# Binding an exposed strand of nickel-responsive regulator 1

A β-strand poses two chemical problems for a binder. Its free backbone amides and carbonyls need hydrogen-bond partners to replace water, and its side chains, which point to alternate faces, need neighbours of suitable shape and polarity. On the target, nickel-responsive regulator 1, the strand in question mixed polar, hydrophobic and charged residues within a short stretch.

Target sequence: MPIVSISITSELLKEMNNLEKSEGFSGRSDLIRAGVRELINLKQERTSLTGELQSILIITHEEGKEQSVTKIKHGFDNIIQSHMHFKLGDKKCLELFVLHGQASNISDLVKQFQISDSMDKIKLITA

Starting minibinder, 91 residues: GKRREYLSYKELKEPLNYRGRRVFLVADAYKYPDSNWYDFEVYLIDENGKEVDDFSWHARVRLDDPEEVREKKAELMRLAIKMKELVEKLL

This is the structural model for those sequences.
Amino acid sequence: MPIVSISITSELLKEMNNLEKSEGFSGRSDLIRAGVRELINLKQERTSLTGELQSILIITHEEGKEQSVTKIKHGFDNIIQSHMHFKLGDKKCLELFVLHGQASNISDLVKQFQISDSMDKIKLITA
Amino acid sequence: GKRREYLSYKELKEPLNYRGRRVFLVADAYKYPDSNWYDFEVYLIDENGKEVDDFSWHARVRLDDPEEVREKKAELMRLAIKMKELVEKLL
Repeated sequence: MPIVSISITSELLKEMNNLEKSEGFSGRSDLIRAGVRELINLKQERTSLTGELQSILIITHEEGKEQSVTKIKHGFDNIIQSHMHFKLGDKKCLELFVLHGQASNISDLVKQFQISDSMDKIKLITA
Repeated sequence: GKRREYLSYKELKEPLNYRGRRVFLVADAYKYPDSNWYDFEVYLIDENGKEVDDFSWHARVRLDDPEEVREKKAELMRLAIKMKELVEKLL
């Protein structure tokens, strides 16, 4: 079993310790393993989609990042049936997309938002 | 791509109070050539006619009868008001 050493900020370490206690993990290794497994599952869910789908994509971002959303959106006009924009307050915005198209195109759109450093939350809901 | 054709004059609602601002809800409709597909754009403007970025909604809709455009615009405007109310309650 390989041993891996990692460097993390003191703020993240504090959050890890709090999460370990509140969620009942039996140790730091258990917490890290569960976190990595969840990230693997999220990727598998995104890349396992097949065929033609309908879905809802919800993203949030800070005010001032609207051009990043517009730039990404324009590459996927063919799968976007509807797009709603709301200014939420507290200098945040919500974008809601109703999508219909090939799973590979939906996955690519989600990936573009995921790799963008302008988005706070990204959630895909499939039917 | 294909250019959309503007189908109708902007429809304005009575003034709304949206998060402490006096605004007007507007709906525009556009048709894709040689198809039954339409773009509807619902958004807010201020008293000077300038678009307000607090809300916008773009919907691509298939209509079998072009006479349905006016009714669809009215429907989307009613839904936009309800969505505004729901968002305000969640925030």

Nothing was measured in a laboratory: the structures and the effect of each edit were computed predictions.

In the starting model, the binder's fourth strand and the loop before it paired with the target backbone from Gln81 to Lys87. The binder's helix and tail lay against target Met84, Phe86 and Leu88. Each design was made by editing the best binder so far, the incumbent, and was compared with it.

## The loop and helix flanking the strand

The first design carried Arg19Leu, at a loop position where arginine had hydrogen-bonded to the backbone of target Lys87. The edit was predicted to be neutral and was not kept. Leucine rested against target Lys87, while binder Tyr18 took up a hydrogen bond to that residue's backbone, perhaps compensating for the one lost.

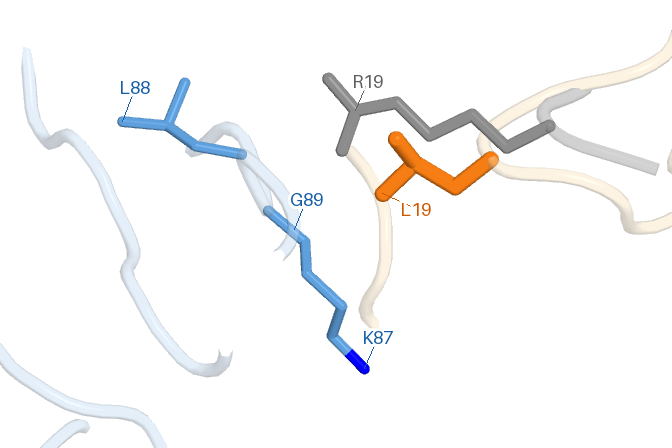
Arg19Leu, with the old side chain in gray, the new one in orange, and target Lys87, Leu88 and Gly89 in blue. The close-ups each come from a single predicted structure, whose polar contacts are dashed; the discussion ignores those that don't recur across predictions.

Met83Gln changed a helix residue that lay against target Met84 and Phe86. This design was predicted to bind more weakly and was set aside. Its placement on the target was too uncertain to read contacts from. Glutamine is about as long as methionine, so the likely cost was putting a polar amide among hydrophobic side chains.

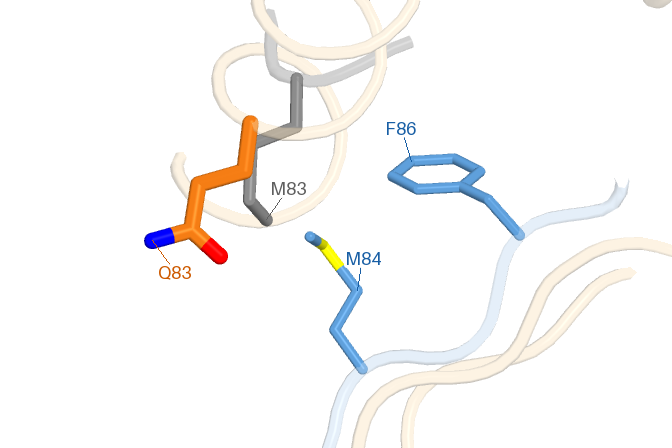
Met83Gln beside target Met84 and Phe86.

## Along the paired strands

Asp54Tyr and Phe55Ser came together. Binder Asp54, in the loop, had met target Lys87 through a backbone hydrogen bond, packing and a salt bridge, while Phe55, on the binder's strand, had pressed against target Phe86. The result was a large predicted loss, and the incumbent stayed. No reliable bound structure emerged. Losing the charge pair or the aromatic contact could have been responsible, and this design did not separate them.

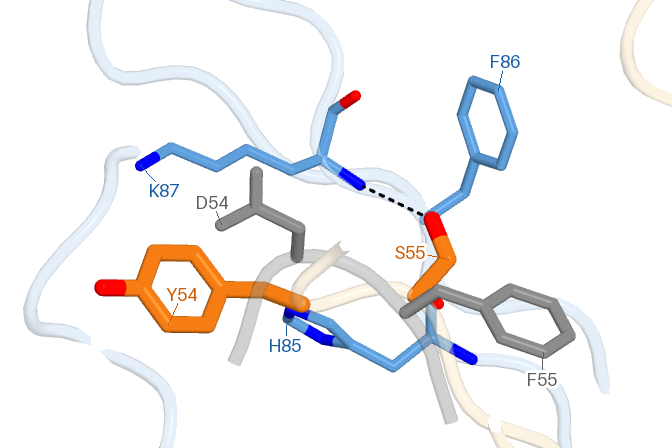
Asp54Tyr and Phe55Ser with target His85, Phe86 and Lys87.

Another design combined Phe55Tyr, at the contact with target Phe86, and Ser56Glu, where the binder's backbone had bonded to that of target His85. The pair was predicted to destabilize the complex greatly and was dropped. The binding geometry was unresolved. A hydroxyl in a hydrophobic contact or a new charge on the strand might each have been costly to strip of water.

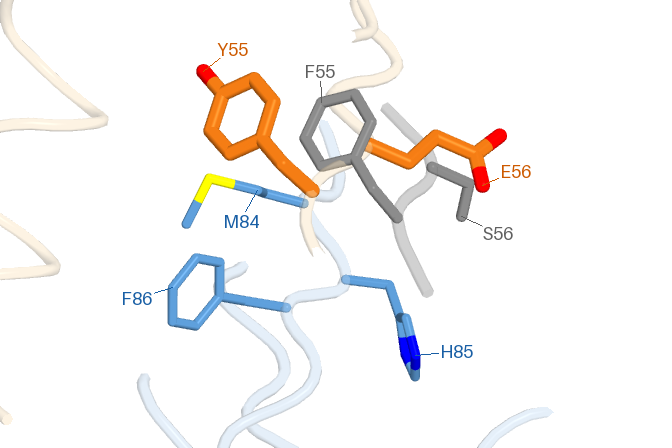
Phe55Tyr and Ser56Glu with target Met84, His85 and Phe86.

Ala59Val enlarged a strand residue that only grazed target Gln81 and Ser82. Predicted binding hardly moved, so alanine was retained. Valine made equally marginal contact, suggesting that its extra carbons found little to cover beside these polar residues.

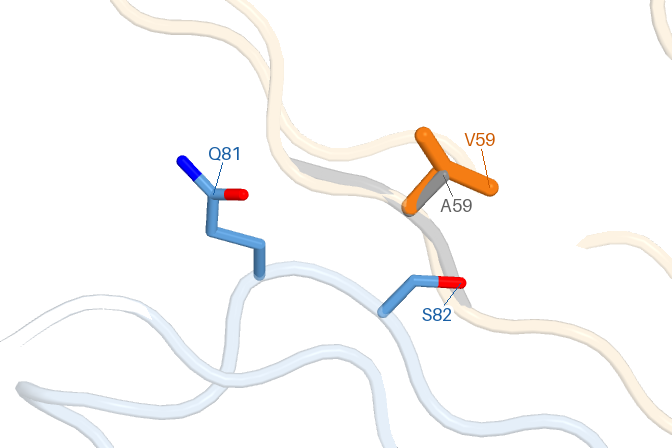
Ala59Val near target Gln81 and Ser82.

Phe55Tyr was then paired with Ser56Asn, again changing the ring against target Phe86 and the backbone partner of target His85. These edits were predicted to be strongly deleterious and were discarded. The model offered no dependable contacts. Since asparagine is uncharged, glutamate's charge could not explain both losses. The shared tyrosine was a natural suspect, although it was never tested alone and asparagine tends to suit strands poorly.

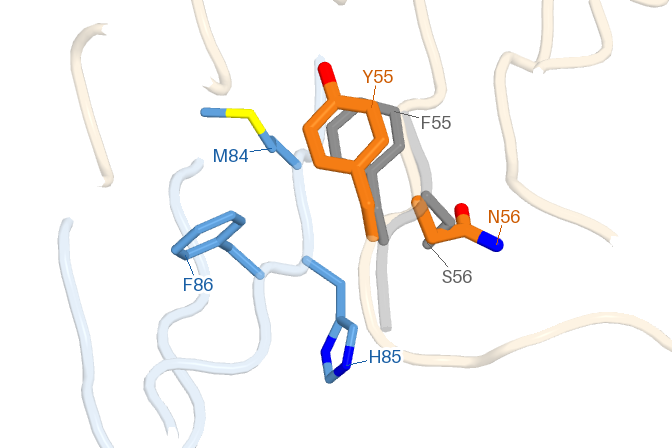
Phe55Tyr and Ser56Asn with target Met84, His85 and Phe86.

## Around target Lys87

Arg19Ile put a branched hydrocarbon in place of the arginine that bonded to the backbone of target Lys87. There was no appreciable predicted gain or loss, and the incumbent stood. Isoleucine made no lasting contact with the target, which implied that the arginine's bond was dispensable.

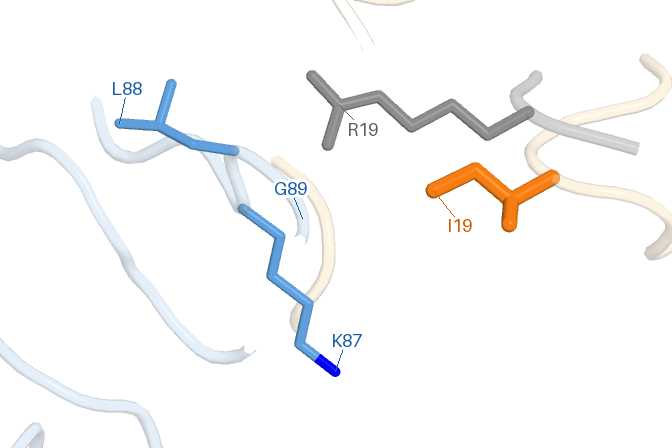
Arg19Ile near target Lys87, Leu88 and Gly89.

Asp53Ser altered a loop residue that formed a salt bridge with target Lys87 and bonded through its backbone to target His85. The design was predicted to bind about as tightly as the incumbent and was not adopted. Serine kept the backbone bond and gave up the salt bridge. Charge pairs open to water often contribute little, as may have been true here.

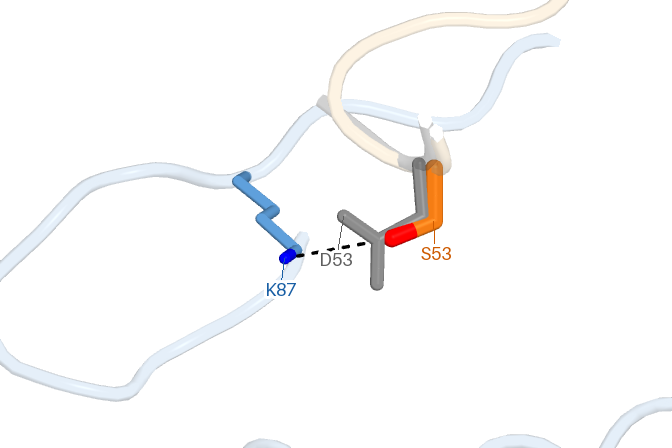
Asp53Ser beside target Lys87.

Arg19Leu and Phe55Arg together changed the hydrogen-bond donor to target Lys87 and the ring against target Phe86. A large predicted loss followed, and neither was kept. The binder could not be placed with confidence. Because Arg19Leu alone had been neutral, Phe55Arg was the probable cause, presumably by bringing a charge into a hydrophobic contact.

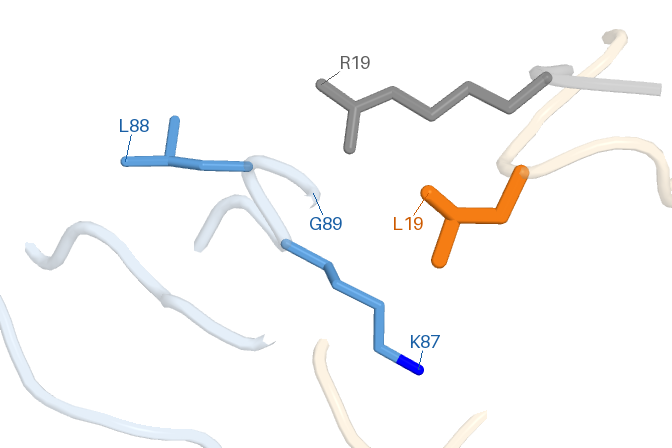
Arg19Leu near target Lys87, Leu88 and Gly89, with the variant laid onto the earlier design's pose.

## The face bearing target Met84, Phe86 and Leu88

Ser56Leu and Trp57Leu replaced adjacent strand residues. The serine had paired with the backbone of target His85, and the tryptophan had hydrogen-bonded to target Ser82 while covering target Met84. The combination was predicted to be deleterious and was left behind. Its contacts could not be established. Leucine lacks both the indole's breadth and its hydrogen-bond donor, a plausible cost, though the edit at position 56 may also have mattered.

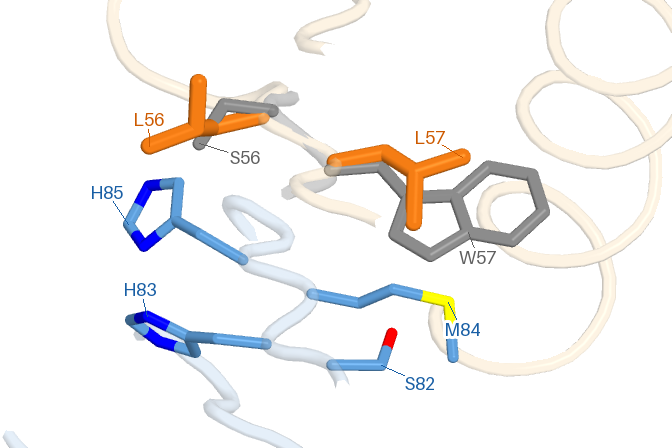
Ser56Leu and Trp57Leu with target Ser82, His83, Met84 and His85, the variant overlaid on the earlier design's pose.

Phe55Trp, made alone, enlarged the ring that met target Phe86. It was predicted to destabilize the complex, so phenylalanine stayed. No trustworthy arrangement was found. Aromatic character was apparently not enough: with the larger losses in designs carrying serine, tyrosine or arginine here, this suggested a site suited to a nonpolar ring of phenylalanine's size.

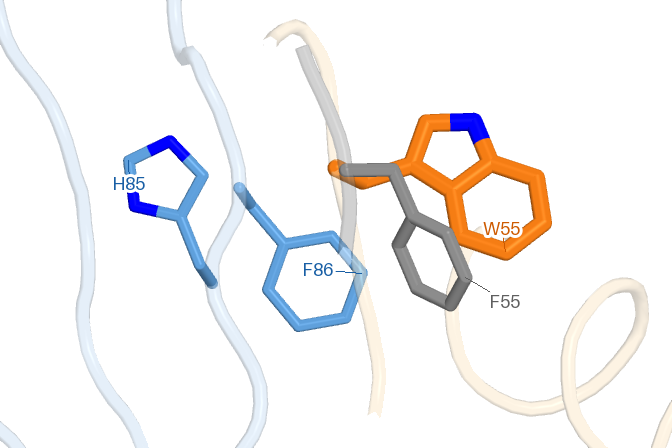
Phe55Trp beside target His85 and Phe86.

Trp57Ala cut back to a methyl group the side chain that touched target Ser82 and Met84. This binder was predicted to bind far more weakly and was rejected. Although its position was uncertain, alanine could supply neither the indole's hydrogen bond nor its broad packing. The milder loss in the leucine-containing design was consistent with hydrophobic bulk doing part of the job.

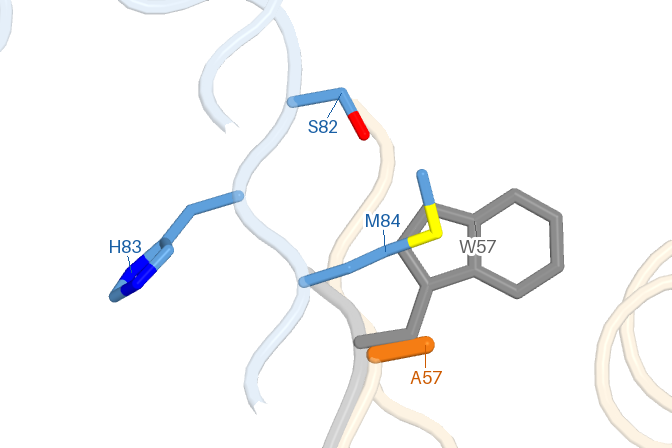
Trp57Ala with target Ser82, His83 and Met84, the variant superimposed on the earlier design's pose.

In the nearby loop, Arg19Ser shortened the side chain that reached the backbone of target Lys87. The predicted effect was neutral, leaving the incumbent in place. Serine had no persistent target contact. With leucine, isoleucine and serine all tolerated, this position seemed to contribute little.

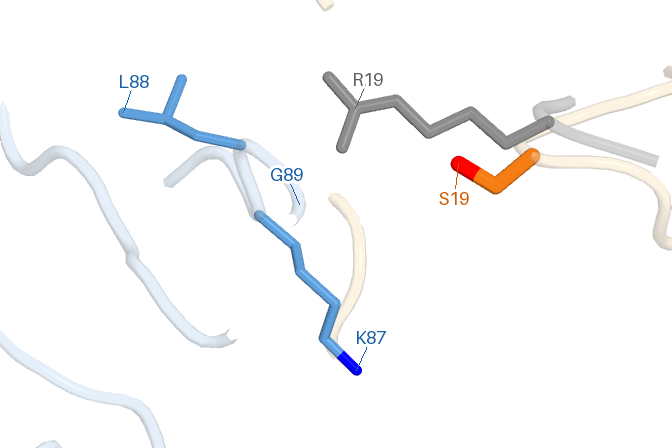
Arg19Ser near target Lys87, Leu88 and Gly89.

Ala59Leu, at the fringe of target Gln81 and Ser82, was combined with Val87Ile, at a helix position resting on target Phe86. Predicted binding was essentially unchanged, and neither edit was carried forward. Leucine still only brushed its neighbours and isoleucine preserved valine's packing, so the added bulk appeared to fit without adding anything useful.

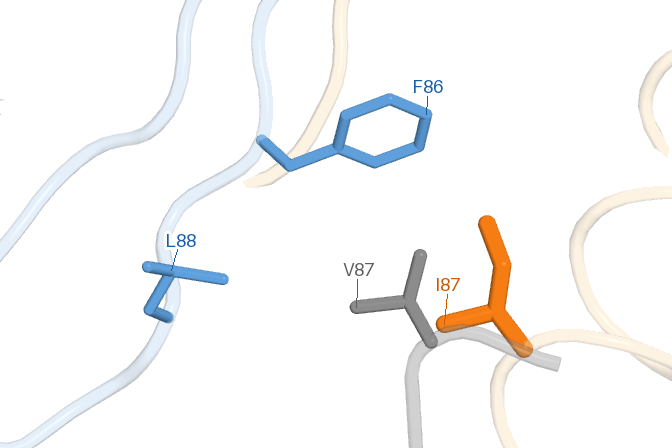
Val87Ile beside target Phe86 and Leu88.

## Polar contacts along the strand

His58Tyr changed a strand residue whose backbone bonded to target Ser82 and His83. It was predicted to be neutral, and histidine remained. Tyrosine retained those bonds and added packing against target Ser82. The position probably worked mainly through its backbone, which either residue could provide.

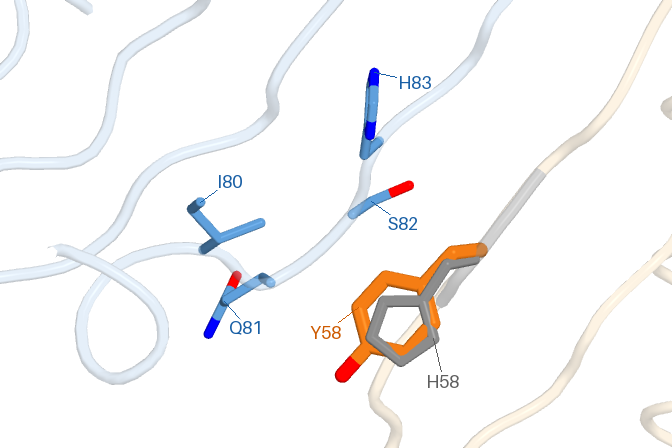
His58Tyr with target Ile80, Gln81, Ser82 and His83.

Asp54Glu lengthened the acidic residue that engaged target Lys87 by backbone pairing, packing and a salt bridge. The complex was predicted to be about as stable as before, and the edit was not retained. Glutamate kept the pairing and packing, but both it and binder Asp53 lacked their salt bridges to target Lys87. Binder Asp53 also exchanged its backbone bond to target His85 for another hydrogen bond to that residue. Again, the salt bridges looked expendable.

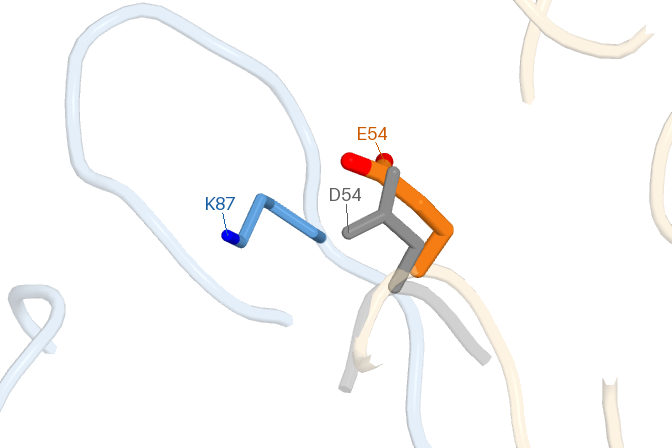
Asp54Glu beside target Lys87.

Ala59His introduced an imidazole where alanine had scarcely reached target Gln81 and Ser82. This design was predicted to bind more tightly and became the incumbent. The histidine hydrogen-bonded to target Ser82, while binder His58 lost its backbone bond to that serine. Since valine, and leucine in a paired design, had made no difference here, a polar group reaching a partner was a likelier explanation than size.

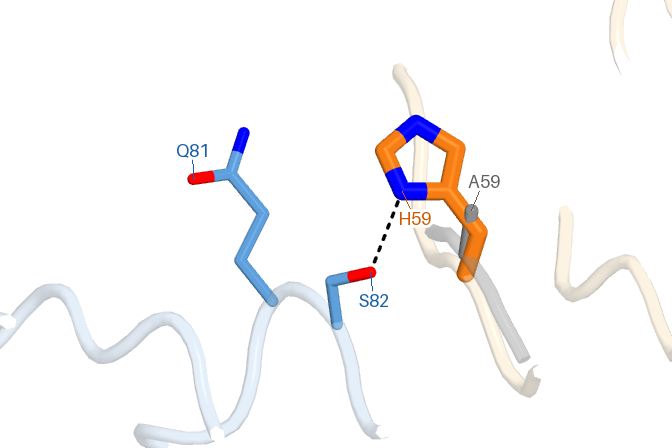
Ala59His beside target Gln81 and Ser82.

## The binder's termini and the rim of the site

With His59 now in the binder, Arg3Gly removed a loop side chain that had no sustained contact with the target. The edit was predicted to be neutral and was not taken up. Glycine made no steady contact either, as expected for a position away from the interface.

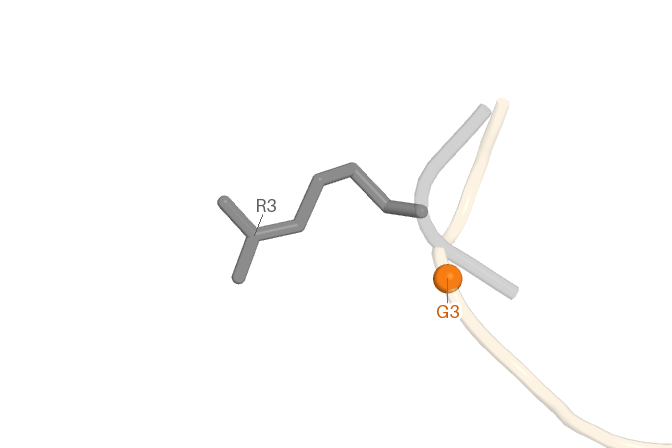
Arg3Gly, with no target residue close enough to be drawn.

Lys84Leu changed a helix residue without a regular target partner, and Leu91Gln changed the binder's terminal residue, which had leaned on target Leu88. Together they were predicted to be beneficial, and both joined His59 in the incumbent. Glutamine still packed against target Leu88 and also hydrogen-bonded to its backbone, whereas binder Leu84 made no stable target contact. Binder Met83 gained packing on target Phe86, a contact also seen at the start, and binder Arg60 lost its packing on target Gln81. The new hydrogen bond may have helped, or leucine may have steadied the helix, but neither edit was tested alone.

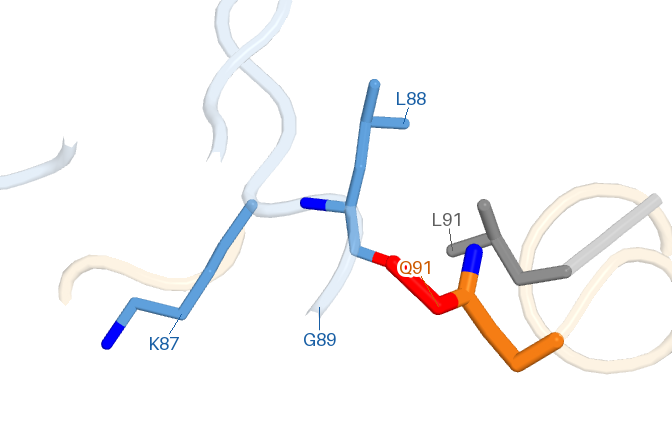
Leu91Gln with target Lys87, Leu88 and Gly89.

## The interface as a whole

The best design carried Ala59His, Lys84Leu and Leu91Gln, which together gave a large predicted gain over the start and a confidently modelled interface.

Final sequence: GKRREYLSYKELKEPLNYRGRRVFLVADAYKYPDSNWYDFEVYLIDENGKEVDDFSWHHRVRLDDPEEVREKKAELMRLAIKMLELVEKLQ

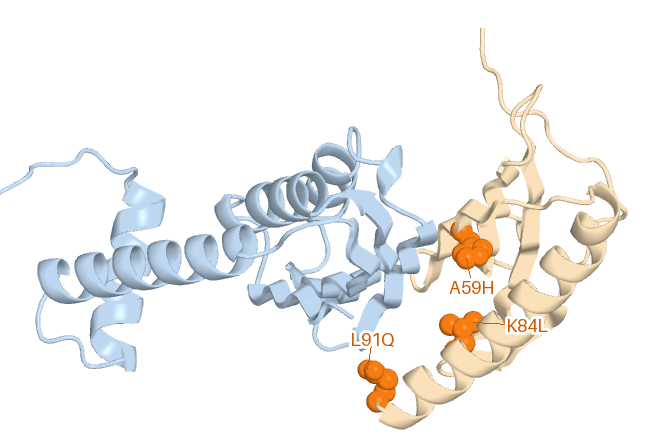
The final complex, with the target in pale blue, the binder in pale orange and the side chains that differ from the start as orange spheres.

The predictions favored a binder that paired its backbone with the target strand, through binder positions 54, 56, 58 and 60 opposite target Lys87, His85, His83 and Gln81. They also favored hydrophobic cover for target Met84 and Phe86: phenylalanine at binder position 55, tryptophan at 57, methionine at 83, and valine or isoleucine at 87. At the edges, they preferred histidine at 59 to bond with target Ser82, and glutamine at 91, reaching the backbone of target Leu88, in combination with leucine at 84.

Binder positions 3, 19 and 58 tolerated the substitutions tried, and the salt bridges to target Lys87 appeared optional. The predictions argued against shrinking binder Trp57, making binder Met83 polar, or replacing binder Phe55 with a larger ring or, judging from paired edits, with a polar or charged side chain.